The target is exodeoxyribonuclease VIII from Lactococcus, possibly a single domain of it. The site combines helical residues, including Tyr85, Asn89, Phe92, Val93, Met96, Glu97, Ile100, Glu101 and Gln136, with loop residues Asp103, Gly104, Val129 and Asn131.

Target sequence: MDIIVDLETLGTDVDSTVIQIAASEFDITTGKLVGQPFNECVDLHYVPEIKASGSTLKFWLGHPENQKVIRDIVARGESARNSEYQLWNAFFVWLMEKSIECDGKLKLWGNGISFDNMIIKHHLGNDYVGNGRYNQVVKFWNERDARTLVDMYCRKAKISDRDFKNSIPNENKHDAMSDIIWEAKFLSAAYNGLDFKEKQDEEV

The binder is a nanobody, numbered sequentially along its chain.

Starting sequence: QVQLVESGGGLVQPGRSLRLSCAASGYTTSKFVMAWYRQAPGKQRELVASISSKGKTLYADSVKGRFTISRDNGKNTVYLQMNSLKPEDTAVYYCNVLIFDYWGQGTQVTVSS

Here is the predicted structure of the unmutated complex.
Amino acid sequence: MDIIVDLETLGTDVDSTVIQIAASEFDITTGKLVGQPFNECVDLHYVPEIKASGSTLKFWLGHPENQKVIRDIVARGESARNSEYQLWNAFFVWLMEKSIECDGKLKLWGNGISFDNMIIKHHLGNDYVGNGRYNQVVKFWNERDARTLVDMYCRKAKISDRDFKNSIPNENKHDAMSDIIWEAKFLSAAYNGLDFKEKQDEEV
Amino acid sequence: QVQLVESGGGLVQPGRSLRLSCAASGYTTSKFVMAWYRQAPGKQRELVASISSKGKTLYADSVKGRFTISRDNGKNTVYLQMNSLKPEDTAVYYCNVLIFDYWGQGTQVTVSS
Repeated sequence: MDIIVDLETLGTDVDSTVIQIAASEFDITTGKLVGQPFNECVDLHYVPEIKASGSTLKFWLGHPENQKVIRDIVARGESARNSEYQLWNAFFVWLMEKSIECDGKLKLWGNGISFDNMIIKHHLGNDYVGNGRYNQVVKFWNERDARTLVDMYCRKAKISDRDFKNSIPNENKHDAMSDIIWEAKFLSAAYNGLDFKEKQDEEV
Repeated sequence: QVQLVESGGGLVQPGRSLRLSCAASGYTTSKFVMAWYRQAPGKQRELVASISSKGKTLYADSVKGRFTISRDNGKNTVYLQMNSLKPEDTAVYYCNVLIFDYWGQGTQVTVSS
């Protein structure tokens, strides 16, 4: 089972405050999300200690479109009244149900694993339940990096990663739910583009 | 007001069986993932078995084929059938709703010759 995840954060460190989590099962051959997605935002009022970086705050504040996205994320978190604990616990429960469905063979795709998966591991993988909760739902050999697949395709196609990703529309960029829809599509495009051509394709 | 009570532990010889029960009170558990954890002396608590809201099960490799998790929603109870017990299964066993704050006191299982 392939799961795509995206995080929106106030910083880039593993302990940075996460303001939105979006995740879904997806079909890499079609680029479509499958089943019920996870899409939850935190109420910043209930975050006991906000951890942010200047560069990430400048990113959110530096462009009108990014300002609109973060305002919507914050408003949804306030409406849901999700504490930081409630957000991460709900995400763990969702991942556990998916892991059970696939007999513990859940593949978690991050963009990339040094950001998304590391931040998730920090919030789930510490020992406040006795063993790292991340290890209960995702085995380390089942981590997947979207950047690796994109790089493999883009080298073969002789296109930059940026130009390839930008060729696929993202309707609400930097909203995590819109981002996983976009990521599932470009991963599928990269995956199918790595198929060896048949004689009629004429591709070199 | 929300309580989980584990029972059915004891001292048994290797190769024998035990059935653990976890009775929940103060809420209905049928819509939640339920799990059994165990903690041996000097070790961290580990996941043993889980059962989804839809009744699908997952086991740790160390117990797969020997242990069976089940639920009776009518009794608001989760069970762990432990067959072919080994000395390595010696631990305090805890049930958990996948809500962090709902842990019972546990039940001791001791497997010794």

All structures and outcomes described here are computed predictions, and none has been verified by measurement.

Initially, the binder's Val33 (CDR1) and Ser52, Lys56 and Leu58 (CDR2) surround target Ile100, with Lys56 also forming a salt bridge to target Asp103. Binder Leu98 (CDR3) rests against target Phe92 and Met96, while framework residues Tyr37 and Leu47 meet target Gln136. Each variant carries two binder replacements and is compared with the baseline, the best design so far.

Combining p.Val33His and p.Leu98Val is predicted to weaken binding greatly. Val33 lies against target Glu97 and Ile100, and Leu98 against target Phe92 and Met96, but the variant has no reliable pose. A polar ring and a shortened side chain may both fit this largely nonpolar surface poorly.

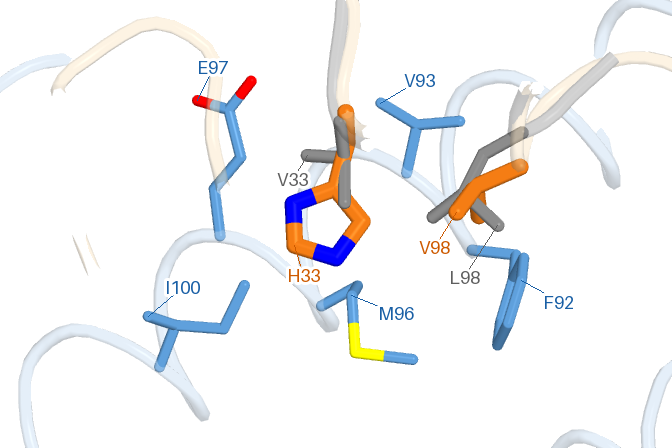
Replacements p.Val33His and p.Leu98Val, overlaid on the earlier pose near target Phe92, Met96, Glu97 and Ile100, with old side chains gray, new ones orange and target residues blue. Here and below, any dashes link polar atoms that lie close in one sampled model; the description keeps to bonds found in a majority of the models.

If p.Ile99Ser and p.Phe100Tyr go ahead in CDR3, the baseline is expected to be outperformed. Ile99 only grazes target Asn89, whereas Ser99 hydrogen-bonds to it through the backbone. Phe100 brushes target Tyr85 and Asn89, but Tyr100 has no lasting contact. Elsewhere, binder Gln44 reaches target Asn131 and binder Asp101 hydrogen-bonds to target Tyr85, suggesting that the interface settles differently. Both replacements are carried forward.

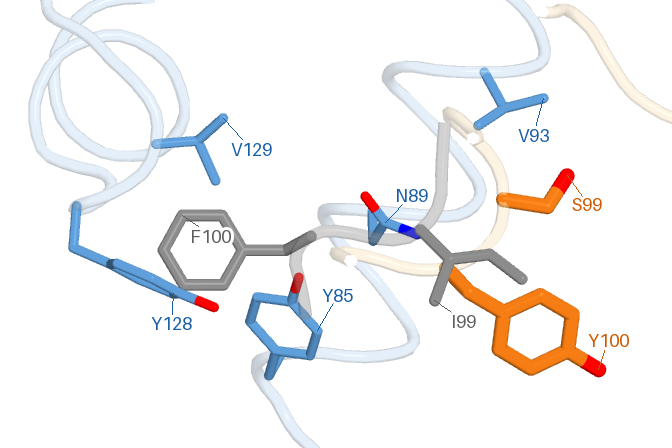
Replacements p.Ile99Ser and p.Phe100Tyr, with target Tyr85, Asn89 and Val93.

The variant with p.Ile51Pro and p.Leu58Phe is predicted to bind much worse. In the baseline, Ile51 hardly meets target Ile100, while Leu58 lies against target Ile100, Asp103 and Gly104. No convincing pose remains. Proline may distort the strand entering CDR2, or the aromatic ring may crowd the target loop.

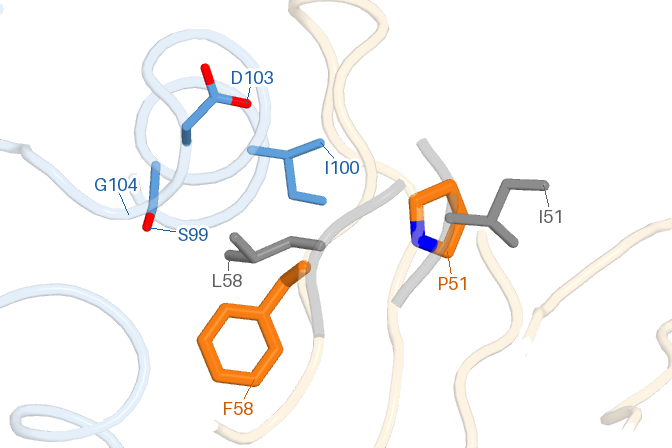
Replacements p.Ile51Pro and p.Leu58Phe, overlaid on the earlier pose near target Ile100, Asp103 and Gly104.

With p.Ser52Arg and p.Asp101Ser, the modelled affinity is seemingly far lower than the baseline's. Ser52 sits against target Ile100 and Asp101 hydrogen-bonds to target Tyr85, but the variant cannot be placed confidently. Arginine may be too long here despite the nearby target glutamates, and serine may fall short of Tyr85.

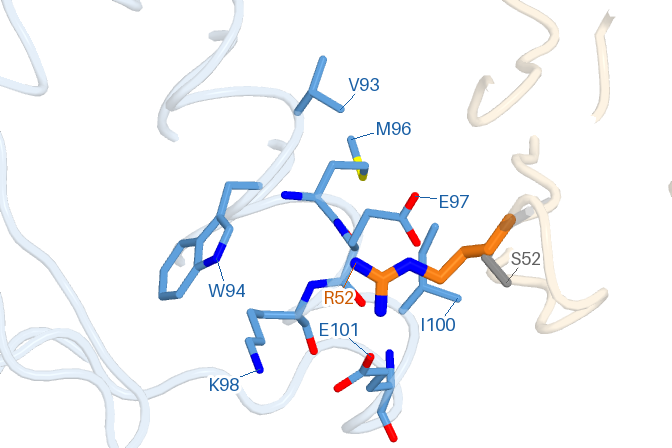
Replacement p.Ser52Arg, overlaid on the earlier pose near target Glu97, Ile100 and Glu101.

Predicted affinity after p.Leu98Phe and p.Asp101Gln is sharply reduced. These replacements alter the side chains touching target Phe92, Met96 and Tyr85, and leave no dependable pose. Phenylalanine preserves leucine's hydrophobicity, so any harm at binder position 98 plausibly comes from shape. Glutamine lengthens the other contact and removes its charge.

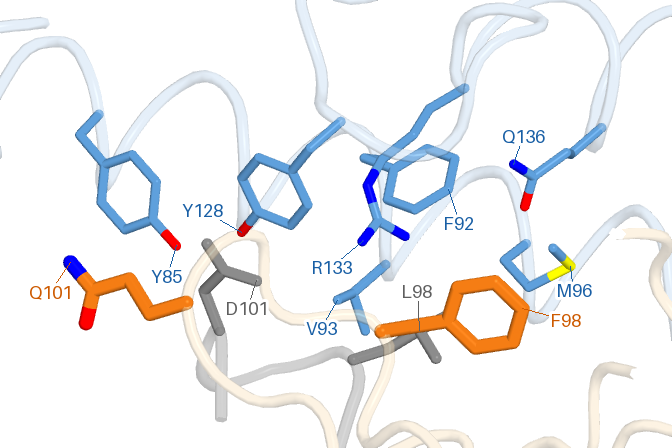
Replacements p.Leu98Phe and p.Asp101Gln, with target Tyr85, Phe92 and Met96.

Introducing p.Val33Phe and p.Ser99Phe greatly weakens predicted binding. Val33 fits against target Glu97 and Ile100, and the Ser99 backbone bonds to target Asn89. With two large rings in their place, the pose becomes uncertain, perhaps because the binder can no longer approach the helix closely.

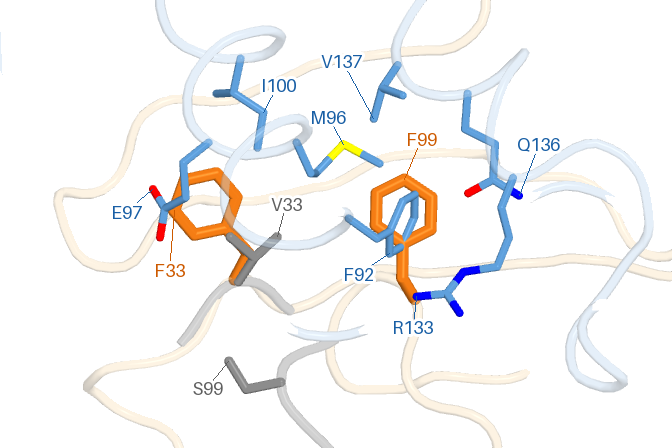
Replacements p.Val33Phe and p.Ser99Phe, overlaid on the earlier pose near target Phe92, Met96, Glu97 and Ile100.

If p.Thr28Ser and p.Leu98Val are made, the baseline is expected to remain the better binder. The variant lacks a trustworthy pose. Thr28, in CDR1, has no stable target contact, so suspicion falls on shortening Leu98 beside target Phe92 and Met96, although this replacement is never tested alone.

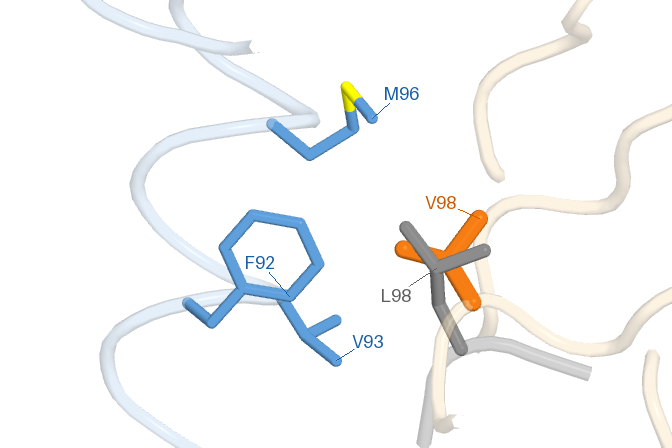
Replacement p.Leu98Val, with target Phe92, Val93 and Met96.

The variant combining p.Leu58Ile and p.Ser99Gly binds far worse in the prediction, and its pose is unresolved. Isoleucine branches closer to the backbone than leucine, which could spoil the fit against target Ile100, Asp103 and Gly104. Glycine may loosen CDR3 where Ser99 bonds to target Asn89.

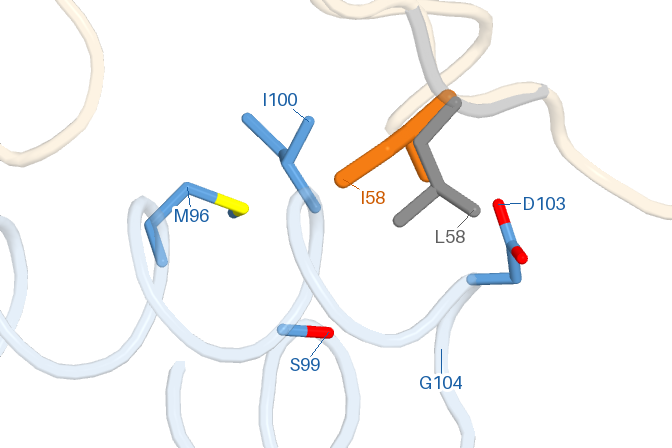
Replacement p.Leu58Ile, overlaid on the earlier pose near target Ile100, Asp103 and Gly104.

With p.Val33Ile and p.Ser52Asn, affinity is seemingly much higher, as computed against the baseline. Ile33 keeps valine's contacts with target Glu97 and Ile100 and also reaches Met96. Asn52 stays against target Ile100, and its amide adds a hydrogen bond to Glu97. These modest extensions appear to outweigh the loss of the binder's Gln44 and Leu47 contacts and its Lys56 salt bridge. Both join the baseline.

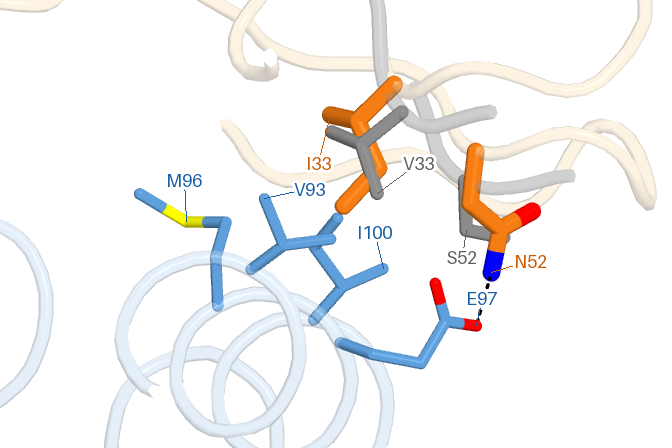
Replacements p.Val33Ile and p.Ser52Asn, with target Met96, Glu97 and Ile100.

Expected affinity after p.Ile33Ser and p.Leu98Arg falls steeply, and no credible pose emerges. Ile33 and Leu98 both cover target Met96, along with Ile100 and Phe92 respectively. Serine probably leaves a gap, while arginine brings a charge to a hydrophobic patch.

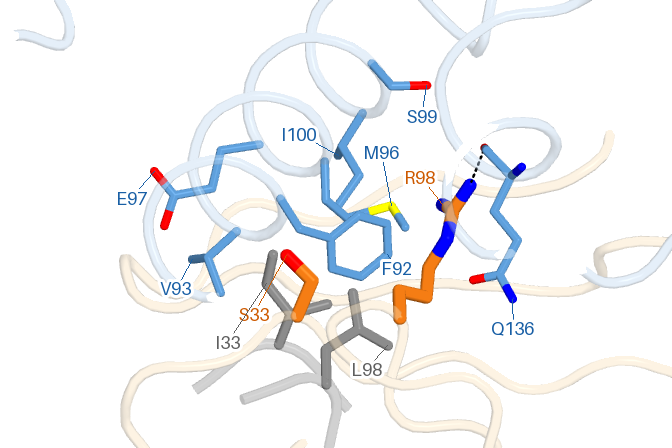
Replacements p.Ile33Ser and p.Leu98Arg, with target Phe92, Met96 and Ile100.

Pairing p.Ile33Leu with p.Leu58Gln is predicted to weaken binding severely. Both original residues touch target Ile100, and the variant has no well-defined pose. Leucine matches isoleucine's size but not its branching, and glutamine puts a polar group where Leu58 offers a nonpolar one. Either could disturb the fit.

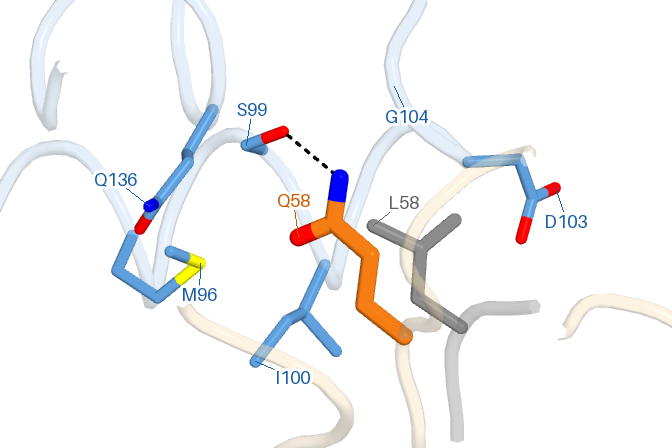
Replacement p.Leu58Gln, with target Ile100, Asp103 and Gly104.

If p.Thr29Ile and p.Asp101Asn go ahead, the baseline is predicted to be surpassed. Neither side chain at CDR1 position 29 holds a target contact. Asp101, which by now rests against target Tyr128, gives way to a neutral asparagine that lightly touches target Tyr85 and Val129. Binder Leu47 regains target Gln136. These small shifts do not clearly explain the gain. Both replacements are kept.

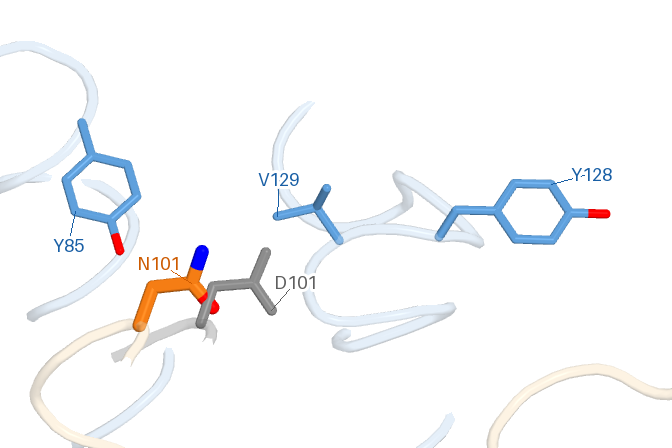
Replacement p.Asp101Asn, with target Tyr85, Tyr128 and Val129.

The variant with p.Ile33Met and p.Asn101Asp is modelled as binding much worse. Met33 touches the same target residues as Ile33, namely Met96, Glu97 and Ile100. Asp101 grazes only target Tyr85, and binder Leu58 loses target Gly104. So little change hardly accounts for the drop, though methionine's flexibility or the restored charge may contribute.

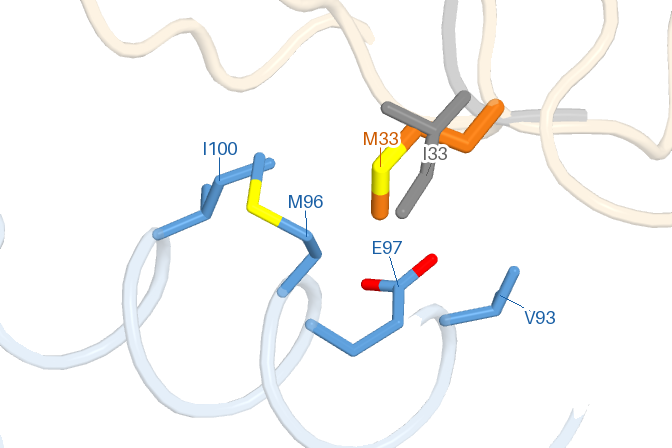
Replacement p.Ile33Met, with target Met96, Glu97 and Ile100.

With p.Thr57Ala and p.Ser99Gln, predicted affinity is seemingly higher than the baseline's. Position 57, in CDR2, only skims target Ile100 before and after. Gln99 preserves serine's backbone hydrogen bond to target Asn89, and its longer side chain also lies against target Val93, a plausible source of the gain. Both are carried forward.

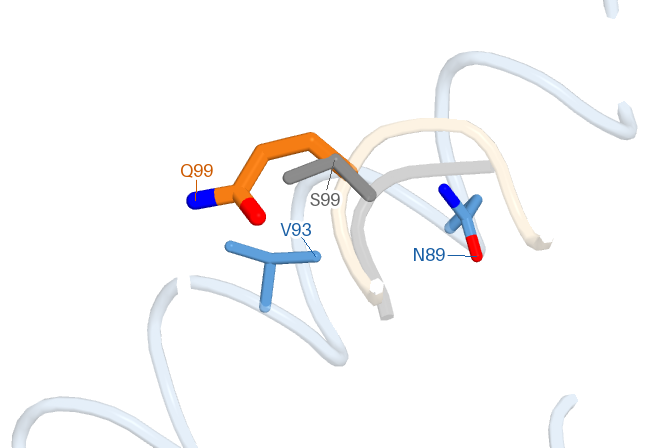
Replacement p.Ser99Gln, with target Asn89 and Val93.

Computed affinity after p.Asn52Lys and p.Gln99Leu is greatly reduced, with no secure pose. Asn52 hydrogen-bonds to target Glu97, and lysine, despite its complementary charge, may be too long to take over. Leucine could in principle cover target Val93 as Gln99 does, but may suit the polar Asn89 nearby less well.

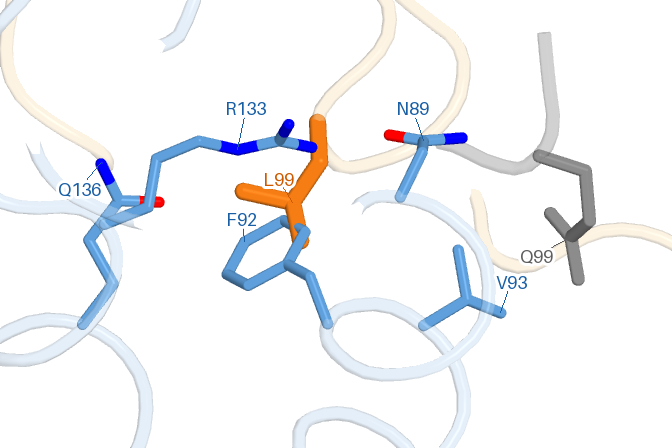
Replacements p.Asn52Lys and p.Gln99Leu, overlaid on the earlier pose near target Asn89, Phe92 and Val93.

The best design therefore carries p.Thr29Ile, p.Val33Ile, p.Ser52Asn, p.Thr57Ala, p.Ile99Gln, p.Phe100Tyr and p.Asp101Asn. It is predicted to bind far better than the starting nanobody, with a confidently modelled interface.

Final sequence: QVQLVESGGGLVQPGRSLRLSCAASGYTISKFIMAWYRQAPGKQRELVASINSKGKALYADSVKGRFTISRDNGKNTVYLQMNSLKPEDTAVYYCNVLQYNYWGQGTQVTVSS

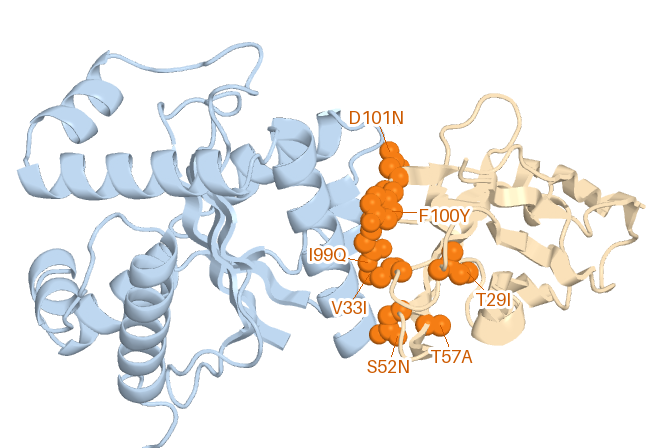
The whole final complex, with the target pale blue, the binder pale orange and side chains that differ from the start as orange spheres.

For this target, the predictions favor closely fitted aliphatic side chains over its Phe92, Met96 and Ile100: isoleucine at binder position 33 and leucine at 58 and 98. Around them, they favor neutral amides, with binder Asn52 bonding to target Glu97, Gln99 covering target Val93 while its backbone bonds to Asn89, and Asn101 bonding to target Tyr85 in the final model. That model also has binder Lys56 paired with target Asp103, and framework Tyr37 and Leu47 against target Gln136.

Because replacements come in pairs, individual preferences remain inferences. With that caution, the predictions argue against rings, polar groups, leucine or methionine at binder position 33, long cationic side chains at 52, and glycine or large hydrophobic residues at 99. They also discourage altering the leucines at 58 and 98, even conservatively.